# Side-chain swaps in a minibinder against a Bifidobacterium DUF5680 protein

The target is a DUF5680 domain-containing protein from an unclassified Bifidobacterium. Its site comprises a helix bearing both charged and hydrophobic side chains, together with neighbouring strands and loops.

Target sequence: MISTSLSSFLVSAKAATYAAEKPVTFEPAFPGSHEFRFAKDNLHYRDIYYGSLHFAGQEIVEDESRAMWSMVYSGGILSNSTNPDNKNRDGNATEIYRFLKLALRKVSSDAPYRGPASFEAGEYRYTNRYIGDISDFSGEETIYAGSLPVYHLHYSGGSLQ

Starting binder, 63 residues: VSRENYTPAERAERRANLREFLAMLESEYAAVREQRPANPSEEQIDEEISIYREIRRTRRKLA

A model of the two together, with the target as the first chain:
């Protein structure tokens, strides 16, 4: 019997959920939340969050029925990215989140939390830094438009005991 | 921090990434168009226009 590694499973789960082209959403367990699920072999992934421009949530992995790993996160569009001179302020947020989605598709099993250490396309630059490992980690990701930070998110997580 | 001096290899990678971004936008636009209801909401129309405008901007950057 070959068990799926947690890192490999997380990459698959993210590719099938919030990084997917047509993500399948589920009826949320909590009113007002958004929820993604993915399962492979004995592992079950759930991502539950609230909010949109600013958001907060958690990812949980269960081995059969036992919760064994989690990541919590919060962040979103920075207030300075809604420059009053920009006639399409909602358009800026939408563009930032489309870029984020592309960056998050570059997740690898070496650091299966968010996106790569860096990713650049056009005027946008994504950065991601963390300390620790899959069993106990914390990190942050930022998107810049030119020199201006427009998005920021903190995350932390690890093995559940 | 902004970077203004890219190597030729870095410029090529950034351009390839921008082409990947364009491909993603074009796929999303096609999906939105395919799923358009007979009486789309204001929000659905705005989303379609938003994707289209971003496609045009991205193509211009790649021209």
């Amino acid at each position: 019997m070959i068990s799926t590694s947690l890192s490999s499973f997380l990459v698959s789960a993210k590719a099938a959920t919030y990084a997917a082209e047509k993500p399948v959403t589920f009826e949320p367990a909590f009113p007002g939340s958004h929820e993604f699920r993915f399962a492979k072999d004995n592992l079950h992934y759930r991502d539950i969050y609230y909010g949109s421009l600013h958001f907060a949530g958690q990812e949980i992995v269960e081995d059969e029925s036992r919760a064994m790993w989690s990541m919590v996160y919060s962040g979103g569009i920075l207030s300075n990215s809604t420059n009053p001179d920009n006639k399409n302020r909602d358009g800026n947020a939408t563009e930032i989140y489309r870029f984020l989605k592309l960056a998050l598709r570059k997740v690898s099993s070496d650091a299966p939390y968010r996106g790569p250490a860096s990713f650049e396309a056009g005027e946008y630059r994504y950065t991601n830094r963390y300390i620790g490992d899959i069993s106990d980690f914390s990190g942050e990701e930022t998107i810049y438009a030119g020199s201006l930070p427009v998005y920021h998110l903190h995350y932390s997580g690890g093995s559940l005991q | 921090v902004s970077r203004e001096n890219y190597t030729p290899a870095e410029r090529a990678e950034r351009r390839a990434n921008l082409r990947e971004f364009l491909a993603m936008l074009e796929s999303e636009y096609a999906a939105v168009r395919e799923q358009r209801p007979a009486n789309p909401s204001e929000e659905q129309i705005d989303e379609e226009i938003s994707i289209y405008r971003e496609i045009r901007r991205t193509r211009r950057k790649l021209a």

The binder's first helix lies against target Arg98, Phe99, Lys101, Leu102, Arg105 and Lys106, reaching target Phe119 to Gly122 at one end and target Glu21 and Lys22 at the other. Its second helix meets target Glu95, Arg98 and Glu123.

All structures are computer models, and all effects on binding are predicted from them rather than measured. Each candidate is made from, and compared with, the best design so far, called the parent.

## The helical face and its margins

With L25F, the modelled interface deteriorates sharply. Binder Leu25 only grazes target Arg98, whereas phenylalanine rests against target Glu95 and Arg98. Binder Phe21 gains contacts, but binder Arg14 loses its hydrogen bond to the backbone of target Gly122, so the larger ring may disturb the seating of the helix.

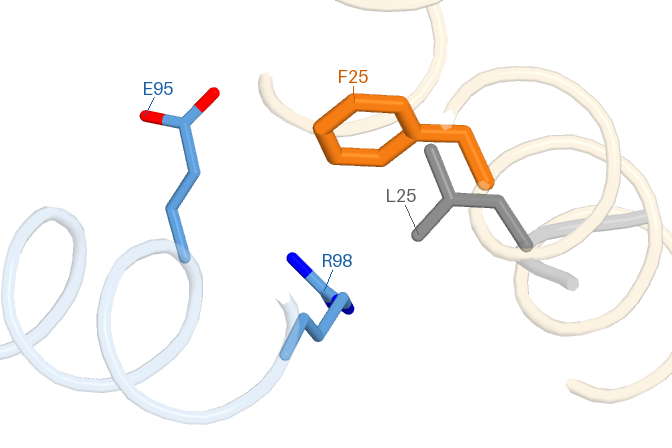
L25F beside target Glu95 and Arg98, with the old side chain in gray, the new one in orange and target residues in blue. The close-ups each come from a single predicted structure, whose polar contacts are dashed; only those that persist from model to model count as bonds in the text.

I51Q is predicted to weaken binding greatly. Like isoleucine, glutamine lies against target Arg98, which gains a salt bridge with binder Glu47 but loses its hydrogen bond with binder Ser50. A polar amide may cover the hydrocarbon stem of arginine less well than a hydrophobic side chain does.

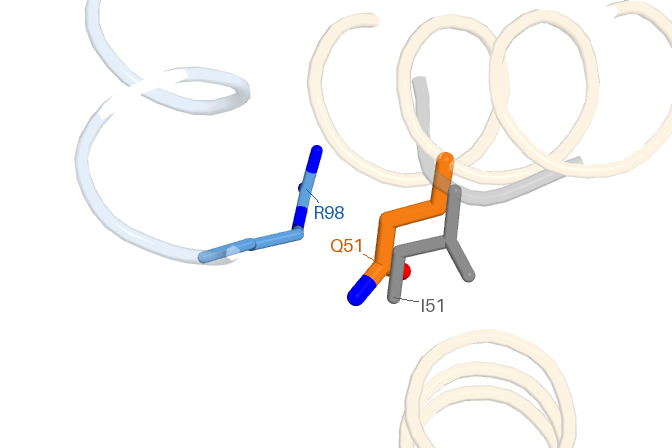
I51Q next to target Arg98.

The K61N candidate ranks about level with the parent, which is retained. Binder Lys61 forms a salt bridge with target Glu123, while asparagine finds no lasting partner. That ion pair appears to contribute little, as is common where water competes for the charges.

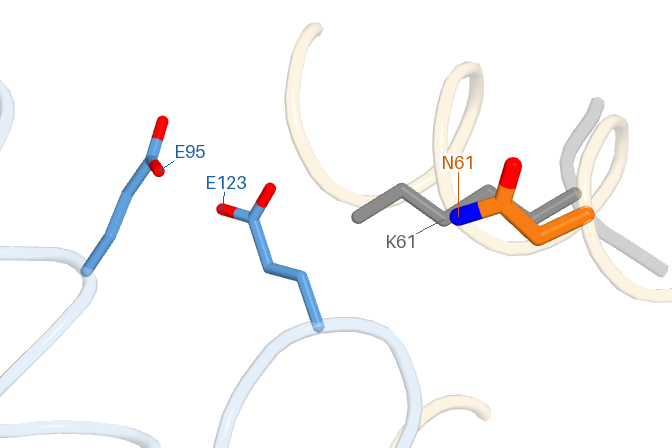
K61N with target Glu95 and Glu123.

For E28Y, the predicted effect is strongly negative. Binder Glu28 pairs with target Arg98 and Lys101, and a bulky, neutral tyrosine cannot form those salt bridges. Lost charge pairing is a plausible cause, but the candidate cannot be placed reliably on the target, so its contacts are unknown.

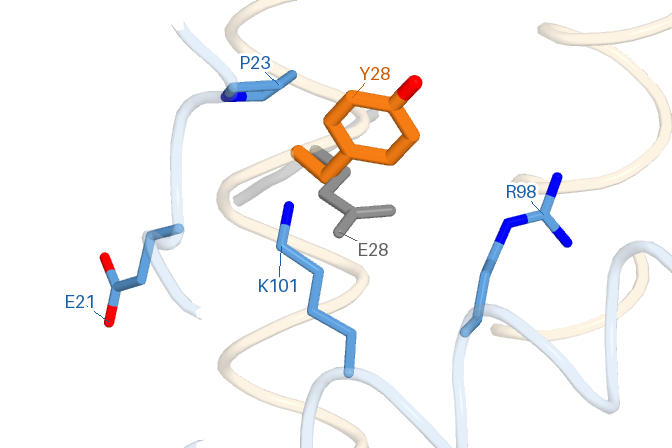
E28Y among target Glu21, Pro23, Arg98 and Lys101.

Q35R+R57I ranks far lower. Binder Gln35 brushes target Lys22 and binder Arg57 forms a salt bridge with target Glu95, but neither replacement keeps a steady contact. The missing bridge is the more obvious explanation, although the effects of the two swaps cannot be separated.

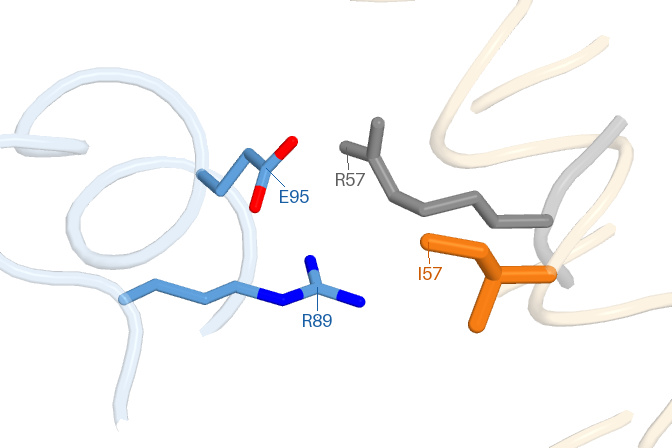
R57I near target Arg89 and Glu95.

## The surface around target Arg98 and Leu102

M24F is predicted to strengthen binding, and this candidate becomes the parent. Binder Met24 covers target Arg98, Leu102 and Arg105; phenylalanine keeps these partners and adds target Lys101. A broad, rigid ring probably suits the platform formed by leucine and the stems of the basic residues. Binder Glu28 also gains a salt bridge with target Arg105, although binder Tyr6 and Arg14 lose hydrogen bonds.

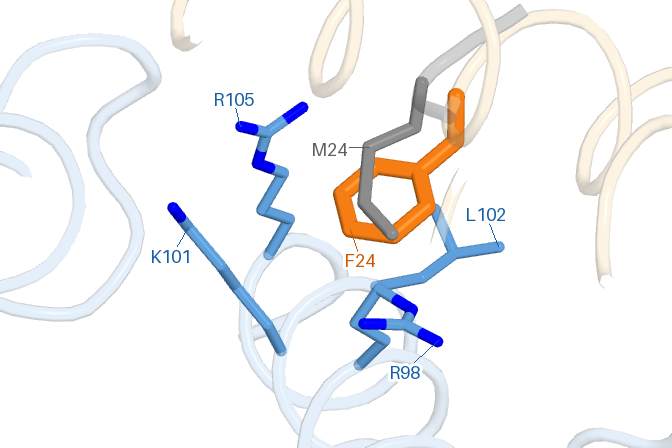
M24F with target Arg98, Lys101, Leu102 and Arg105.

F24D is expected to hurt severely. It removes the ring that spans this platform, and the model yields no trustworthy arrangement of the complex. Despite the positive charges nearby, a short acidic side chain seems unable to stand in for broad nonpolar contact.

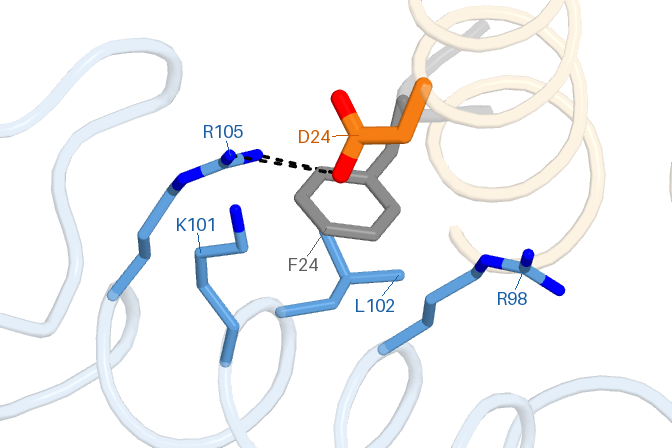
F24D beside target Arg98, Lys101, Leu102 and Arg105.

With F21Y, the candidate ranks far below the parent. Either ring contacts target Phe99, Leu102 and Ala121, but the swap costs the salt bridges from binder Glu28 to target Arg105 and from binder Lys61 to target Glu123. The added hydroxyl may be hard to accommodate in this hydrophobic patch.

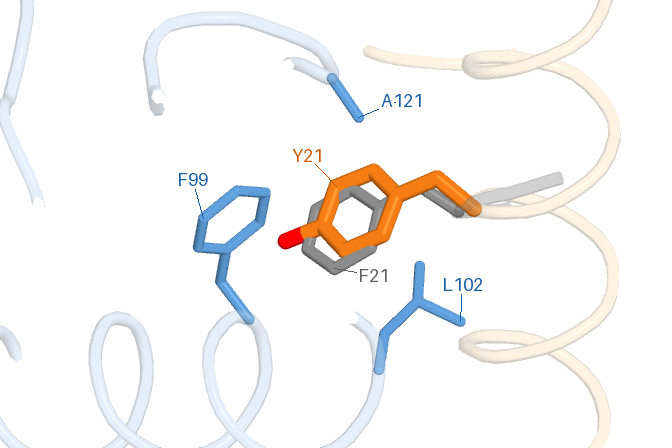
F21Y with target Phe99, Leu102 and Ala121.

E47D+I51L improves the modelled interface, and both swaps are carried forward. Binder Glu47 has no stable target partner, whereas Asp47 engages target Arg98 through a salt bridge and a hydrogen bond from its own backbone. Binder Leu51 preserves isoleucine's contact with that arginine, and binder Leu25 now settles against it too. Pairing the arginine's charge while covering its stem may explain the gain, though neither swap can be credited alone.

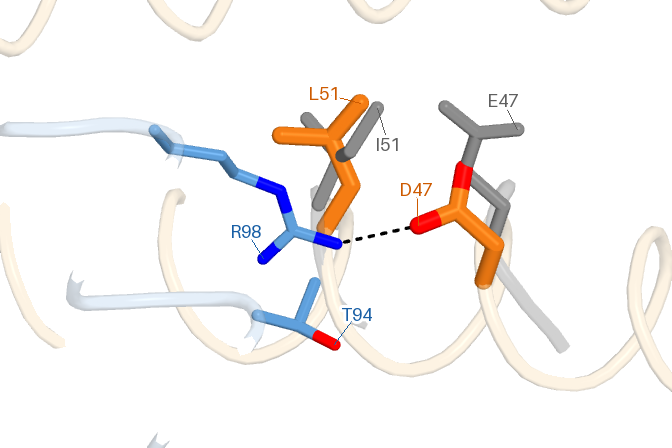
E47D+I51L near target Thr94 and Arg98.

## Along the binder's first helix

The predicted effect of L25R+A31S is strongly negative. In the parent, binder Leu25 leans on target Arg98 and binder Ala31 just reaches target Glu21. The candidate's placement is too uncertain to assign new contacts. Repulsion between the introduced arginine and target Arg98 is plausible, but the serine could also contribute.

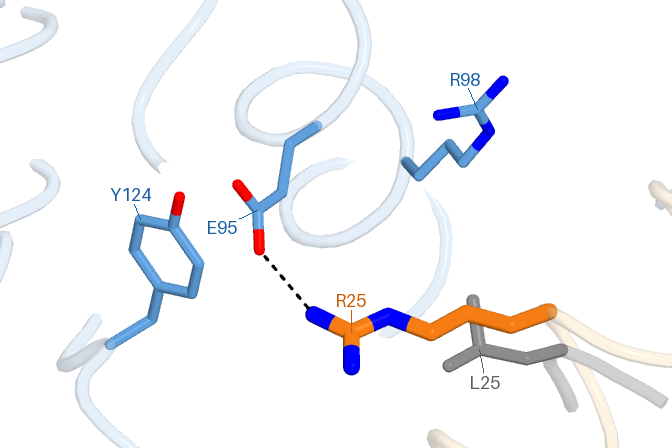
L25R with target Glu95, Arg98 and Tyr124.

F21Y, now made in the parent carrying Asp47 and Leu51, is predicted to weaken binding. Tyrosine again retains the contacts with target Phe99, Leu102 and Ala121, while binder Asp47 loses its salt bridge to target Arg98. A setback in both backgrounds suggests that this patch prefers a ring without a hydroxyl.

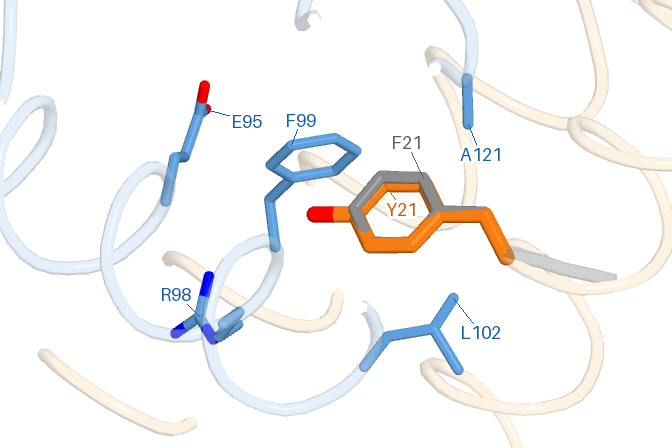
F21Y among target Glu95, Arg98, Phe99, Leu102 and Ala121.

R14E ranks lower than the parent. Binder Arg14 forms a salt bridge with target Glu120, whereas glutamate, which carries the same charge as that partner, makes no persistent contact. Binder Tyr6 regains a hydrogen bond to target Glu120, apparently without making up the difference.

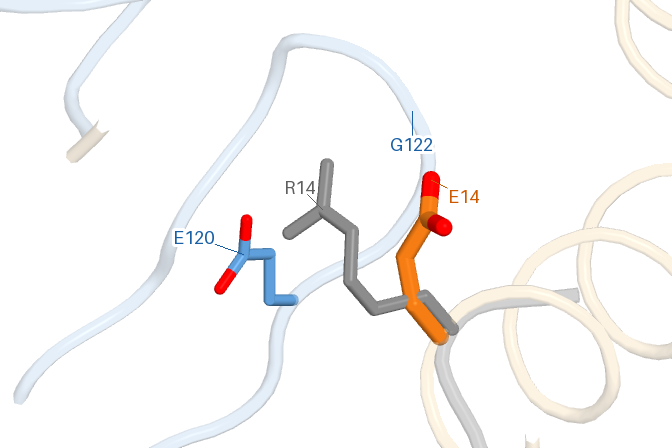
R14E beside target Glu120 and Gly122.

A31E leaves the predicted ranking essentially unchanged and is not adopted. Where alanine only skims target Glu21, glutamate rests against target Lys22 but also brings its negative charge close to that of Glu21. The added contact and the repulsion may cancel.

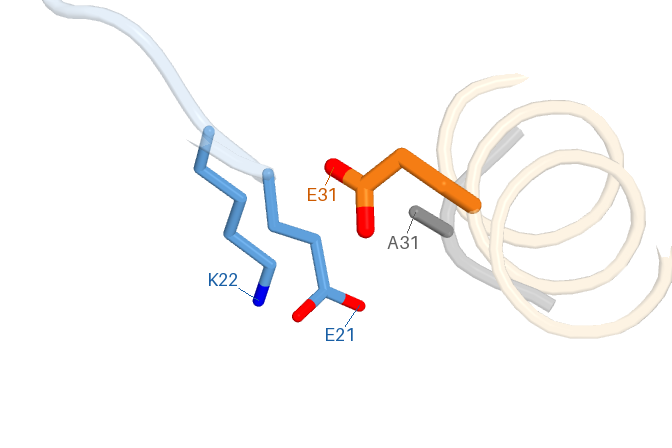
A31E next to target Glu21 and Lys22.

## The hydrophobic patch and its charged border

Under F21I+E54M, the modelled interface deteriorates greatly. Binder Ile21 keeps target Leu102 and Ala121 but exchanges target Phe99 for Phe119. Binder Met54 touches target Glu95 and Arg98, without glutamate's repulsion from the former or salt bridge to the latter. Binder Asn17 and Phe24 also lose some packing. A smaller, branched residue may fill the ring's space poorly, although neither swap is isolated here.

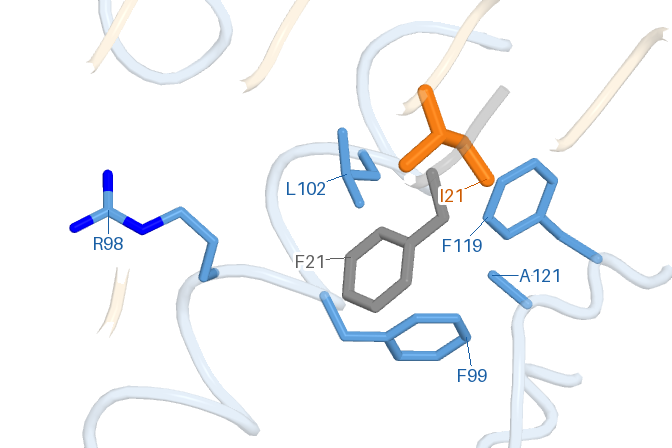
F21I with target Arg98, Phe99, Leu102, Phe119 and Ala121.

L25D+A31Q is expected to hurt substantially. Binder Asp25 replaces leucine's nonpolar contact on target Arg98 with a salt bridge, and binder Gln31 reaches target Lys22. Meanwhile, binder Phe24 loses target Leu102, and binder Glu28 loses its bridges to target Lys101 and Arg105. The new interactions seem to come at the expense of more useful ones.

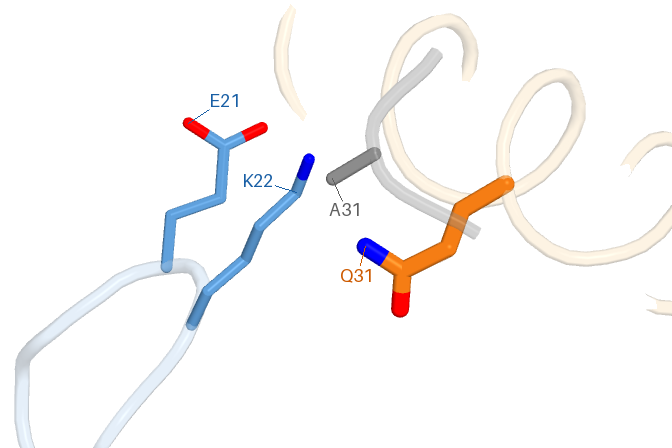
A31Q beside target Glu21 and Lys22.

F24L is predicted to weaken binding markedly. Leucine still touches target Arg98 and Lys101 but, unlike the ring, misses target Leu102 and Arg105. Binder Asp47 and Ser50 also lose hydrogen bonds to target Arg98. Hydrophobicity alone appears insufficient at this position, where reach and shape probably matter as well.

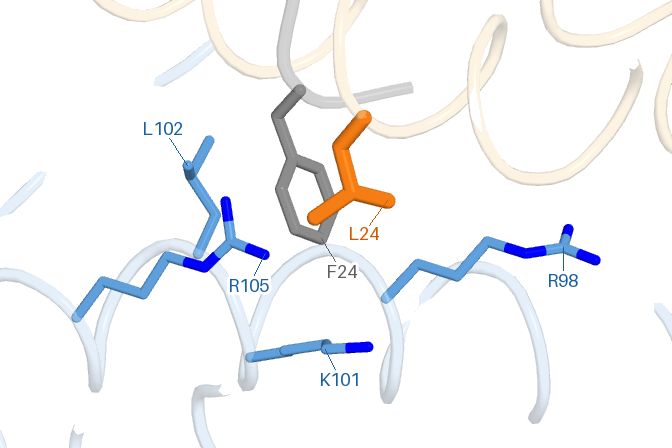
F24L among target Arg98, Lys101, Leu102 and Arg105.

E54L has a positive predicted effect and is incorporated into the parent. Binder Glu54 forms a salt bridge with target Arg98 but sits against the like charge of target Glu95. Leucine gives up the bridge and keeps the contact with Glu95, so relief of repulsion is a likely benefit. Binder Glu28 switches a salt bridge from target Arg105 to Arg98, perhaps offsetting that arginine's losses, which include hydrogen bonds with binder Asp47 and Ser50.

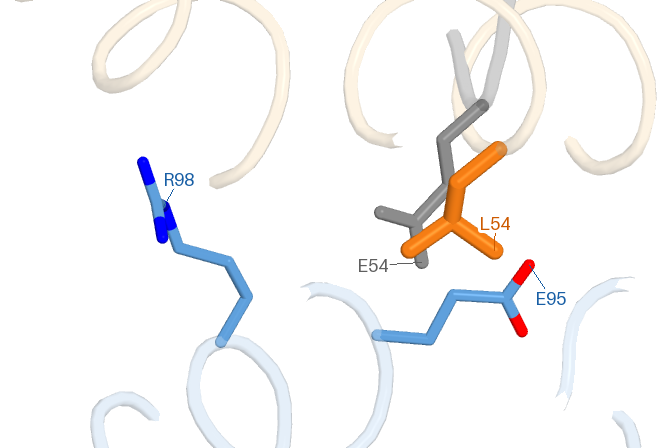
E54L with target Glu95 and Arg98.

The L18A candidate ranks lower. Binder Leu18 makes only glancing contact with target Ala121 and Gly122, and alanine still brushes Ala121. Farther along the helix, binder Leu25 no longer rests on target Arg98. The small local change does not clearly explain the result.

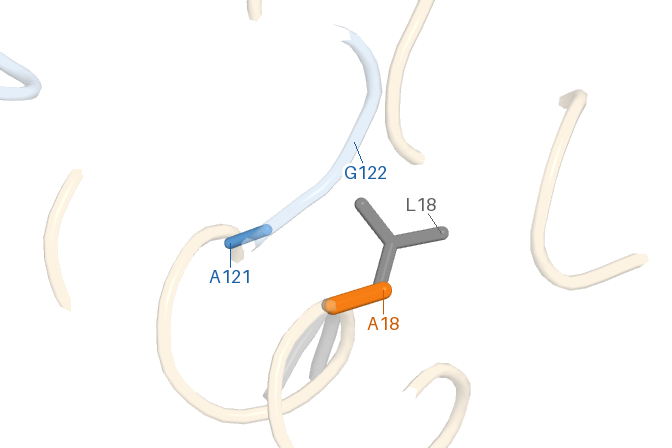
L18A near target Ala121 and Gly122.

With F21M+F24H, the modelled interface deteriorates severely. Binder Met21 retains target Leu102 but loses Phe99 and Ala121, while binder His24 retains target Leu102 and Arg105 but loses Arg98 and Lys101. The binder shifts on the target, and its Glu28 parts from target Lys101. Together, a flexible chain and a smaller, more polar ring seem unable to anchor the helix as the phenylalanines do.

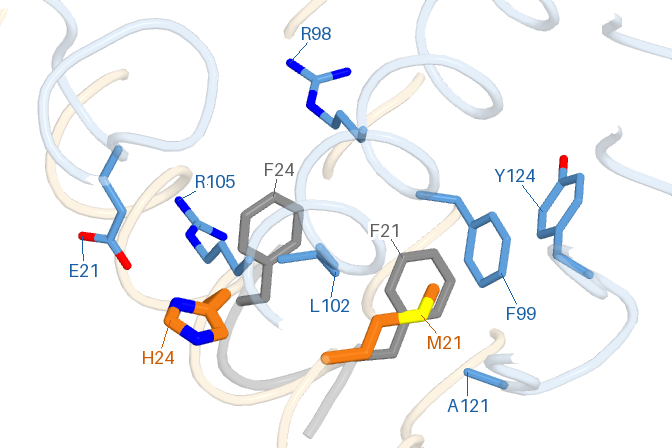
F21M+F24H with target Glu21, Arg98, Phe99, Leu102, Arg105, Ala121 and Tyr124.

## The interface as a whole

The best design overall carries M24F+E47D+I51L+E54L. It ranks far higher than the starting binder, and its interface is predicted with confidence.

Final binder sequence: VSRENYTPAERAERRANLREFLAFLESEYAAVREQRPANPSEEQIDDEISLYRLIRRTRRKLA

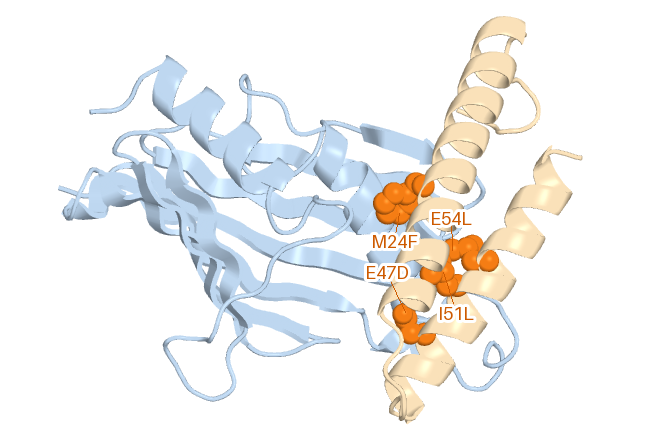
The final complex, with the target in pale blue, the binder in pale orange and side chains that differ from the start as orange spheres.

The predictions favor an interface centred on phenylalanines at binder positions 21 and 24. The first meets target Phe99, Leu102 and Ala121, and the second spans target Arg98, Lys101, Leu102 and Arg105. Around target Arg98, they favor aliphatic side chains at binder positions 25 and 51 alongside acidic ones at 28 and 47, with Asp47 and Leu51 supported only as a pair. Beside target Glu95, binder position 54 fares better as leucine than as glutamate.

Toward the margins, the predictions favor binder Arg14 opposite target Glu120 and leucine over alanine at binder position 18. Binder Arg57, which pairs with target Glu95 and Glu123 in the final model, is probably worth keeping, though the evidence comes from a double swap. Binder positions 31 and 61 tolerate the single swaps examined.

The changes to avoid in the binder, on these predictions, are a hydroxyl on the ring at 21, a smaller or acidic residue at 24, an aromatic residue at 25 or 28, glutamine at 51 and charge reversal at 14. Charged residues at 25 and non-aromatic ones at 21 are also suspect, although they appear only in combination with other swaps.